Student: Which surface of the target does this minibinder cover?

Tutor: Mostly a patch of loops, with several hydrophobic side chains, on an EfeO-type cupredoxin-like domain-containing protein from a Pseudomonadota bacterium. All structures and binding outcomes here come from a prediction model, not from measurement.

Student: The target sequence is: MKRGKIYMVLASSLYLAACGAGEDGFVEPTGNRLAEISAIVEAVDWSNAEERTVVLDEFNFTPANLTFKINQPYELTLSNGGGVGHNFVSSAFFDSIAVKGLVFADGEVNLPLLESVALETGESKILIFVPLTAGTFPLVCDQPLHETFGMEGMITIE

The starting binder is: QRSERRRRRLPFPVTDAMLEGVLDRIGEAGDDHLEEIGERVADELPDPEDVEDFVEVVLDFRAAQ

A model of the two together, with the target as the first chain:
Amino acid sequence: MKRGKIYMVLASSLYLAACGAGEDGFVEPTGNRLAEISAIVEAVDWSNAEERTVVLDEFNFTPANLTFKINQPYELTLSNGGGVGHNFVSSAFFDSIAVKGLVFADGEVNLPLLESVALETGESKILIFVPLTAGTFPLVCDQPLHETFGMEGMITIE
Amino acid sequence: QRSERRRRRLPFPVTDAMLEGVLDRIGEAGDDHLEEIGERVADELPDPEDVEDFVEVVLDFRAAQ
Repeated sequence: MKRGKIYMVLASSLYLAACGAGEDGFVEPTGNRLAEISAIVEAVDWSNAEERTVVLDEFNFTPANLTFKINQPYELTLSNGGGVGHNFVSSAFFDSIAVKGLVFADGEVNLPLLESVALETGESKILIFVPLTAGTFPLVCDQPLHETFGMEGMITIE
Repeated sequence: QRSERRRRRLPFPVTDAMLEGVLDRIGEAGDDHLEEIGERVADELPDPEDVEDFVEVVLDFRAAQ
């Protein structure tokens, strides 16, 4: 496995990097899901995207409570300002949005199906998305012990 | 050092930054809070030696501050 500018995670391929955050949590496409997301993304006016930021550290999401509006596009910067790796984990939230892209320092993934985003120390990624379904979704870091020490939050789409 | 060897035995990375965060969460209160650390982590760390090593790493780090 190589460090790439654009990649898809395959079950048999592992990117070996410095210890810390895991890999982004990609979901295998099923049925017409990718085509549905592509059509939604094509219809959005991304020039209206609102910028938001969440900082991750030991043991916080800041802010811990996130609110997004249905059909409003966003560019959410996720930044790890801590000394260890952190993960932004919310599978139900990711199921409730259409992701245009995930941008990182050396590339991007177009139309990713995600359940989590991983951030090594000092790393930032931009999640470009539009919320589709109203709800309240738990947010956690799944690094060992991080949730146990309180690394959790809540995401609301309304 | 013995604390550093304990850190390396744990099945996940432990850094000073992580340990600073742990101390902030539990405060600087006495042994009752340290037992609370062990109880909190025991549900997630199935090997009791890992729980013991983690608690000792926290204690050693606190003593060095």

Each variant is built on the best design so far and compared with it. What does Arg62Ala do?

Tutor: Predicted affinity is higher, so the mutation is kept. Neither side chain at this helix 4 position steadily touches the target. The pose shifts: binder Met18 gains target Glu58 and binder Ile37 gains target Phe149, while binder Glu44 loses target Pro144. Any benefit is probably indirect.

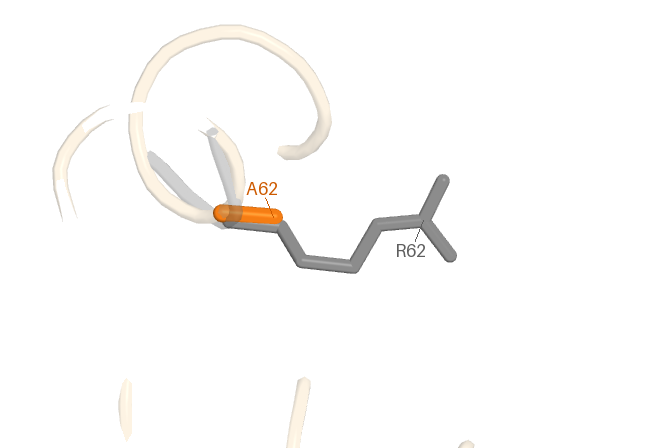
Arg62Ala, with no target residue near enough to draw; close-ups show the old side chain in gray, the new in orange and target residues in blue. These views use one predicted model apiece and draw its polar contacts as dashes; some don't hold up in repeat predictions, and the text doesn't count them.

Student: What about Arg25Ser?

Tutor: The modelled interaction gets weaker. From helix 2, arginine lies against target Phe59 and Phe149 and hydrogen-bonds to both backbones and to target Asn60. Serine keeps only the Phe149 contacts, apparently being too short to span the site.

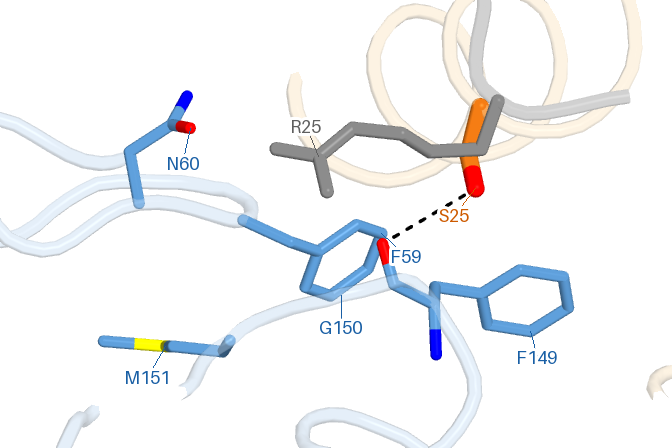
Arg25Ser near target Phe59, Asn60 and Phe149.

Student: And Pro48Val+Glu52Arg?

Tutor: The pair is computed to be strongly unfavorable, and no reliable pose emerges. Neither original residue, both in helix 4, has a steady target contact, so contacts don't explain this, and neither mutation can be singled out.

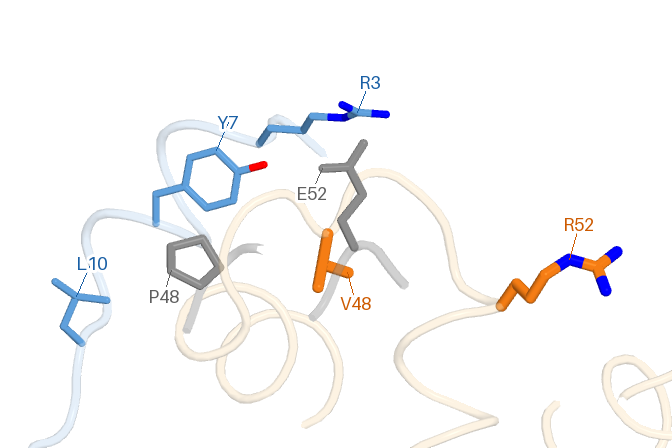
Pro48Val+Glu52Arg overlaid on the earlier pose, near target Arg3, Tyr7 and Leu10.

Student: How does Arg25Met fare?

Tutor: It is predicted to bind more weakly. Methionine rests against target Phe149 but makes none of arginine's hydrogen bonds. Like serine, it loses target Phe59 and Asn60, suggesting that this position needs both reach and hydrogen-bond donors.

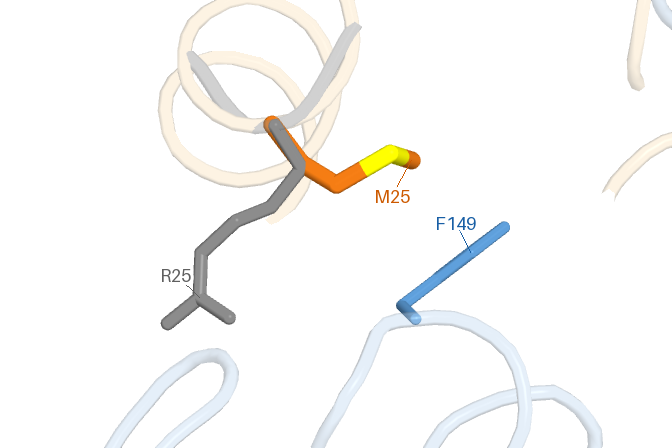
Arg25Met beside target Phe149.

Student: What happens with Val51Gly?

Tutor: The modelled interface deteriorates sharply. Neither residue steadily touches the target, yet the pose moves and binder Val41 loses target Phe149. Glycine may destabilize helix 4 or leave a gap within the binder.

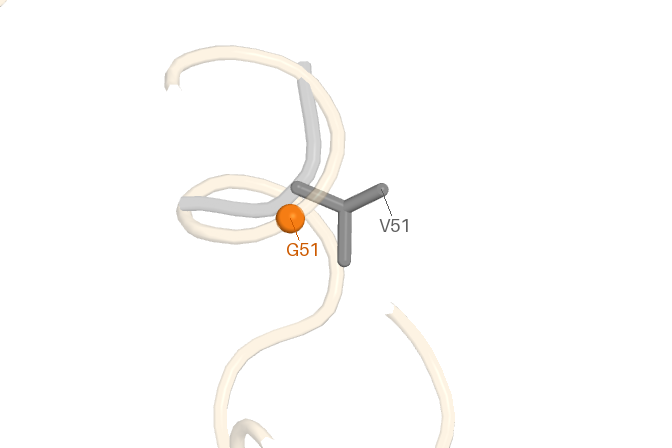
Val51Gly, with no target residue near enough to draw.

Student: And Leu45Glu?

Tutor: Predicted affinity is far lower. This binder loop leucine sits against target Leu145, whereas with glutamate the model finds no dependable pose. A charge is probably costly in such a hydrophobic spot.

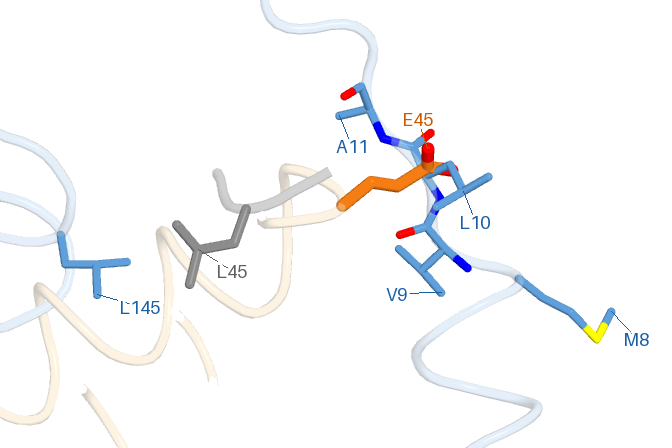
Leu45Glu overlaid on the earlier pose, near target Val9, Leu10 and Leu145.

Student: What comes of Arg2Thr+Met18Phe?

Tutor: The modelled interface improves, and both mutations join Arg62Ala. Position 2, in helix 1, has no steady target contact before or after. In helix 2, Met18 touches target Glu58 and Phe59, while Phe18 reaches target Phe59, Leu145 and His146. Binder Ala17 also gains target Gly83. An aromatic ring plausibly suits this largely nonpolar surface, but neither mutation is tested alone.

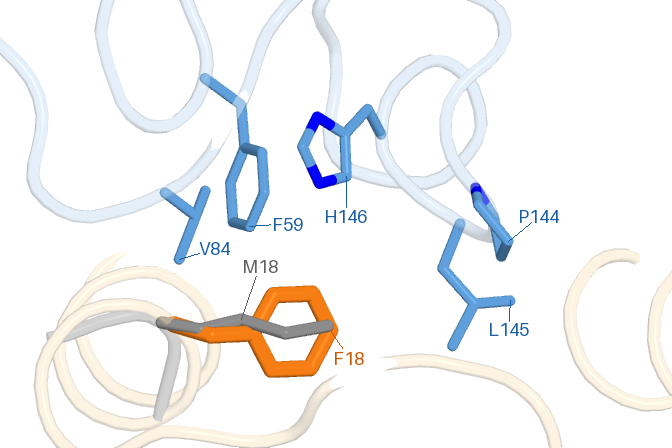
Met18Phe among target Phe59, Val84, Leu145 and His146.

Student: What does Phe54Tyr do?

Tutor: It is computed to be highly unfavorable. From helix 4, phenylalanine contacts target Leu145 and Phe149. Tyrosine keeps Leu145 but trades Phe149 for target Leu10. Other contacts rearrange too, with binder Phe18 losing target Leu145. The added hydroxyl may be hard to accommodate among these nonpolar groups.

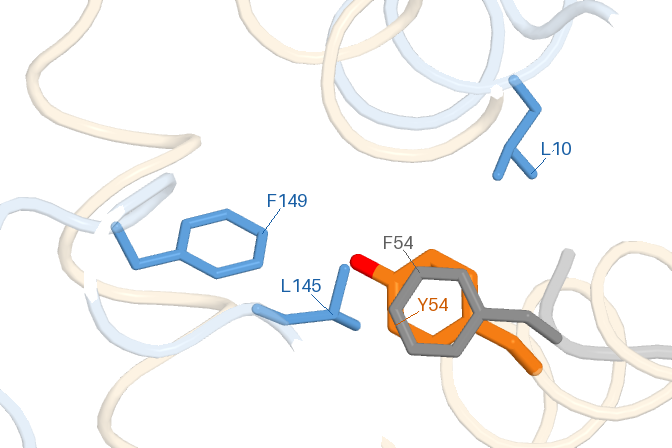
Phe54Tyr with target Leu10, Leu145 and Phe149.

Student: And Ala17Ser?

Tutor: This variant is predicted to bind more tightly and becomes the best design so far. In helix 2, alanine rests on target Gly83, whereas serine hydrogen-bonds to target Glu58. Binder Thr15 and Phe18 gain target Val84, though Phe18 gives up target Leu145. A small hydroxyl donor seems well matched to the glutamate.

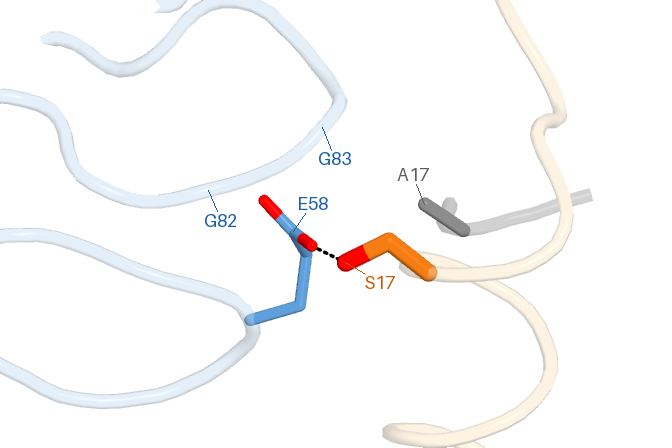
Ala17Ser near target Glu58, Gly82 and Gly83.

Student: How about Gly21Lys?

Tutor: The modelled interaction gets much weaker. This helix 2 glycine only grazes target Glu58 and Phe59. Lysine presses against both, but binder Ser17 loses its bond to Glu58, binder Arg25 loses its bond to the Phe59 backbone, and binder Thr15 leaves target Val84. Crowding likely outweighs any attraction between the opposite charges.

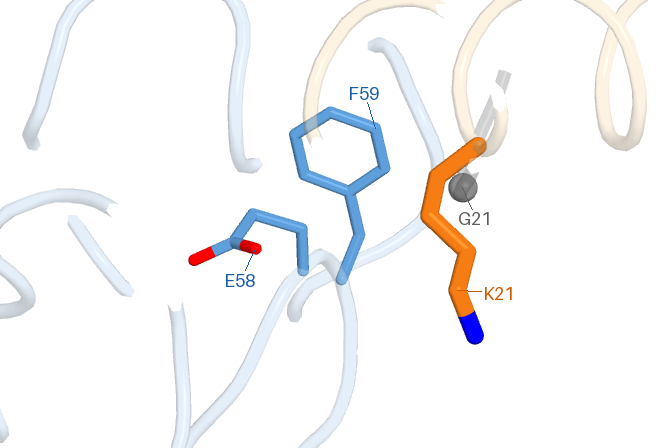
Gly21Lys beside target Glu58 and Phe59.

Student: What about Ser17Asp+Leu45Phe?

Tutor: Predicted affinity is much lower. Asp17 touches target Gly83 and lacks serine's bond to target Glu58, which it may repel. Phe45 still meets target Leu145, but binder Val41 loses that residue as binder Phe18 regains it. Binder Thr15 and Phe18 both leave target Val84. Either mutation could be responsible.

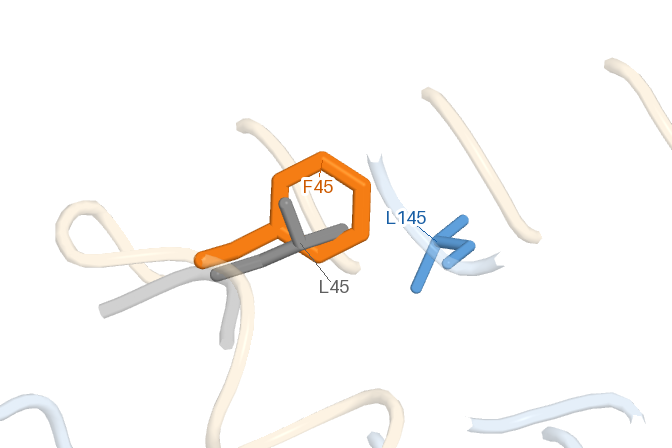
Leu45Phe beside target Leu145.

Student: And Pro11Ile?

Tutor: It is computed to be unfavorable. This binder loop proline just brushes target Cys19, and isoleucine makes no steady contact. Contacts explain little here; proline's rigidity may help shape the loop.

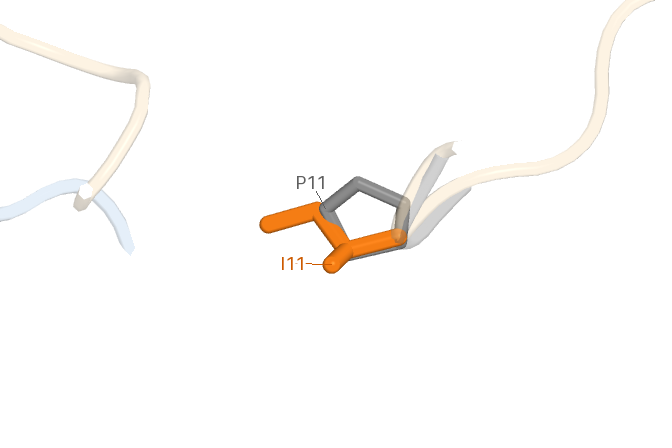
Pro11Ile, with no target residue near enough to draw.

Student: What does Gly38Arg do?

Tutor: The modelled interface deteriorates. Glycine in helix 3 has only a faint contact with target Val9, and arginine finds no steady partner. The pose shifts, perhaps to make room: binder Ser17 gains a bond to the target's Gly83 backbone, but binder Ile37 loses target Phe149.

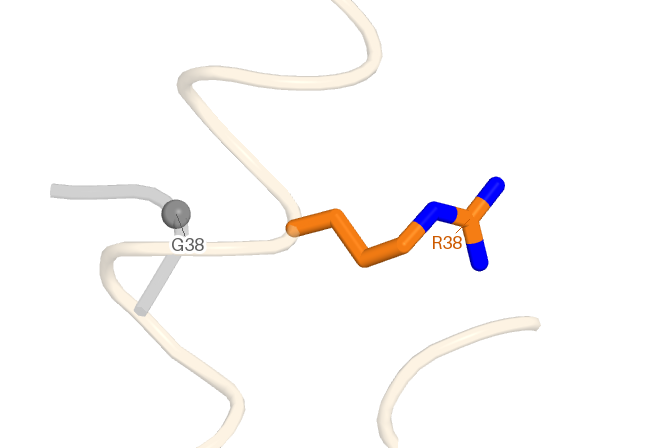
Gly38Arg, with no target residue near enough to draw.

Student: How does Pro11Trp+Ala62Trp fare?

Tutor: It is predicted to bind more weakly. Trp11 reaches target Pro144 instead of brushing target Cys19, and binder Ser17 gains a bond to the target's Gly83 backbone. Position 62 still has no steady partner. The new contacts don't explain the decline, which could stem from either mutation.

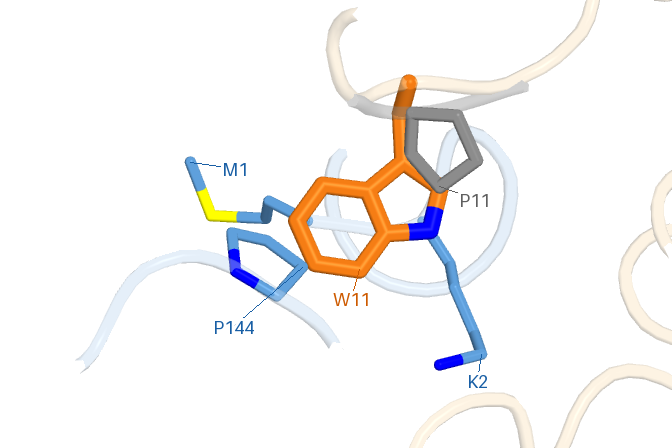
Pro11Trp near target Met1, Lys2 and Pro144.

Student: And Pro11Val+Asp47Gln?

Tutor: Predicted affinity is lower. Valine loses the faint touch on target Cys19, and loop position 47 has no steady target contact either way. Every variant replacing Pro11 fares worse, consistent with a role in loop shape, though only Pro11Ile isolates the position.

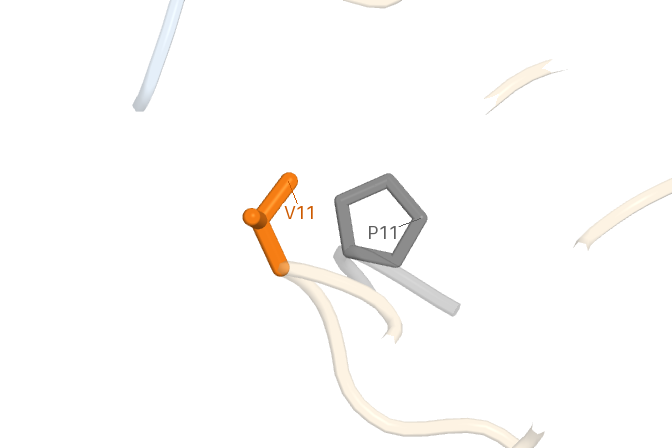
Pro11Val, with no target residue near enough to draw.

Student: What happens with Phe54Arg?

Tutor: The modelled interaction gets far weaker. The ring that contacts target Leu145 and Phe149 is gone, and no trustworthy pose is found. Together with the tyrosine result, this suggests the site tolerates polar groups poorly.

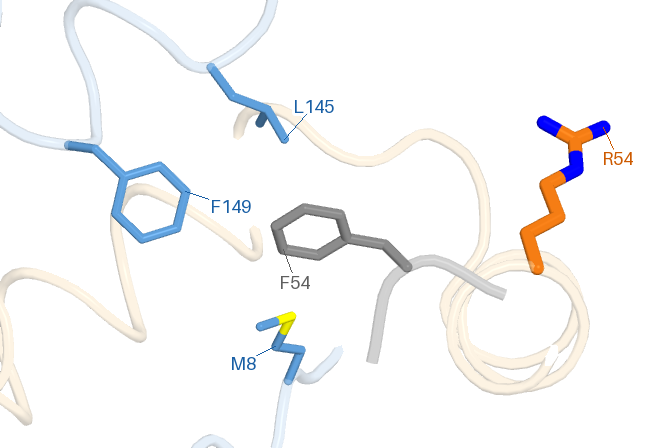
Phe54Arg overlaid on the earlier pose, near target Met8, Leu145 and Phe149.

Student: And Val55Tyr?

Tutor: Predicted affinity is essentially unchanged, so valine stays. Neither residue at this helix 4 position holds a steady target contact, which may be why the larger ring is tolerated.

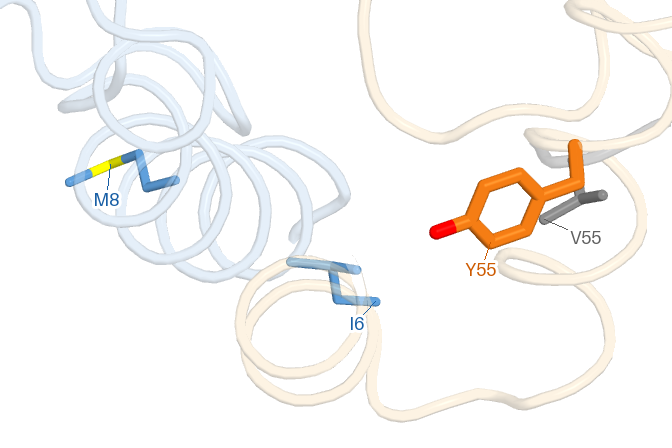
Val55Tyr near target Ile6 and Met8.

Student: Which design is best overall?

Tutor: The one carrying Arg2Thr+Ala17Ser+Met18Phe+Arg62Ala. It is predicted to bind far more tightly than the start, and its interface is modelled with confidence.

Its sequence is: QTSERRRRRLPFPVTDSFLEGVLDRIGEAGDDHLEEIGERVADELPDPEDVEDFVEVVLDFAAAQ

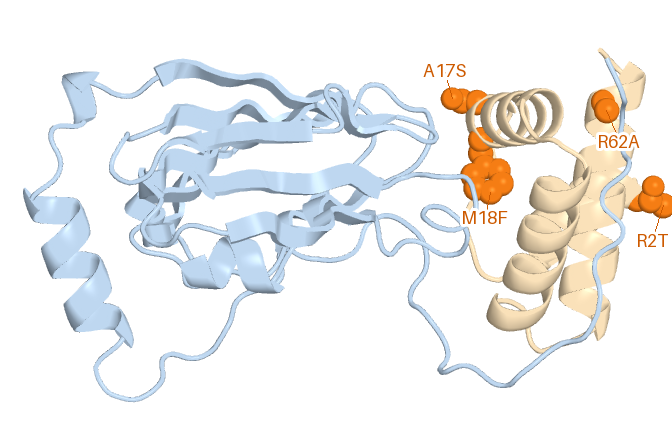
The final complex, with the target in pale blue, the binder in pale orange and side chains that differ from the start as orange spheres.

Student: So what does this target want from a binder?

Tutor: The predictions favor hydrophobic cover for target Leu145, Phe149 and Phe59. Binder Val41 and Phe54 meet the first two, Phe12 and Leu45 add to Leu145, Ile37 adds to Phe149, and Phe18 and Val22 cover Phe59.

Around that core, they favor well-placed hydrogen bonds: a long donor, binder Arg25, for target Asn60 and the Phe59 and Phe149 backbones, and a small hydroxyl, binder Ser17, for target Glu58. Binder Glu44 also bonds to target Thr148 and the Leu145 backbone, though no variant tests it.

Within the binder, the predictions favor keeping Pro11 and Val51, and avoiding long, charged replacements for Gly21 and Gly38, a charge at position 45, and polar groups at position 54.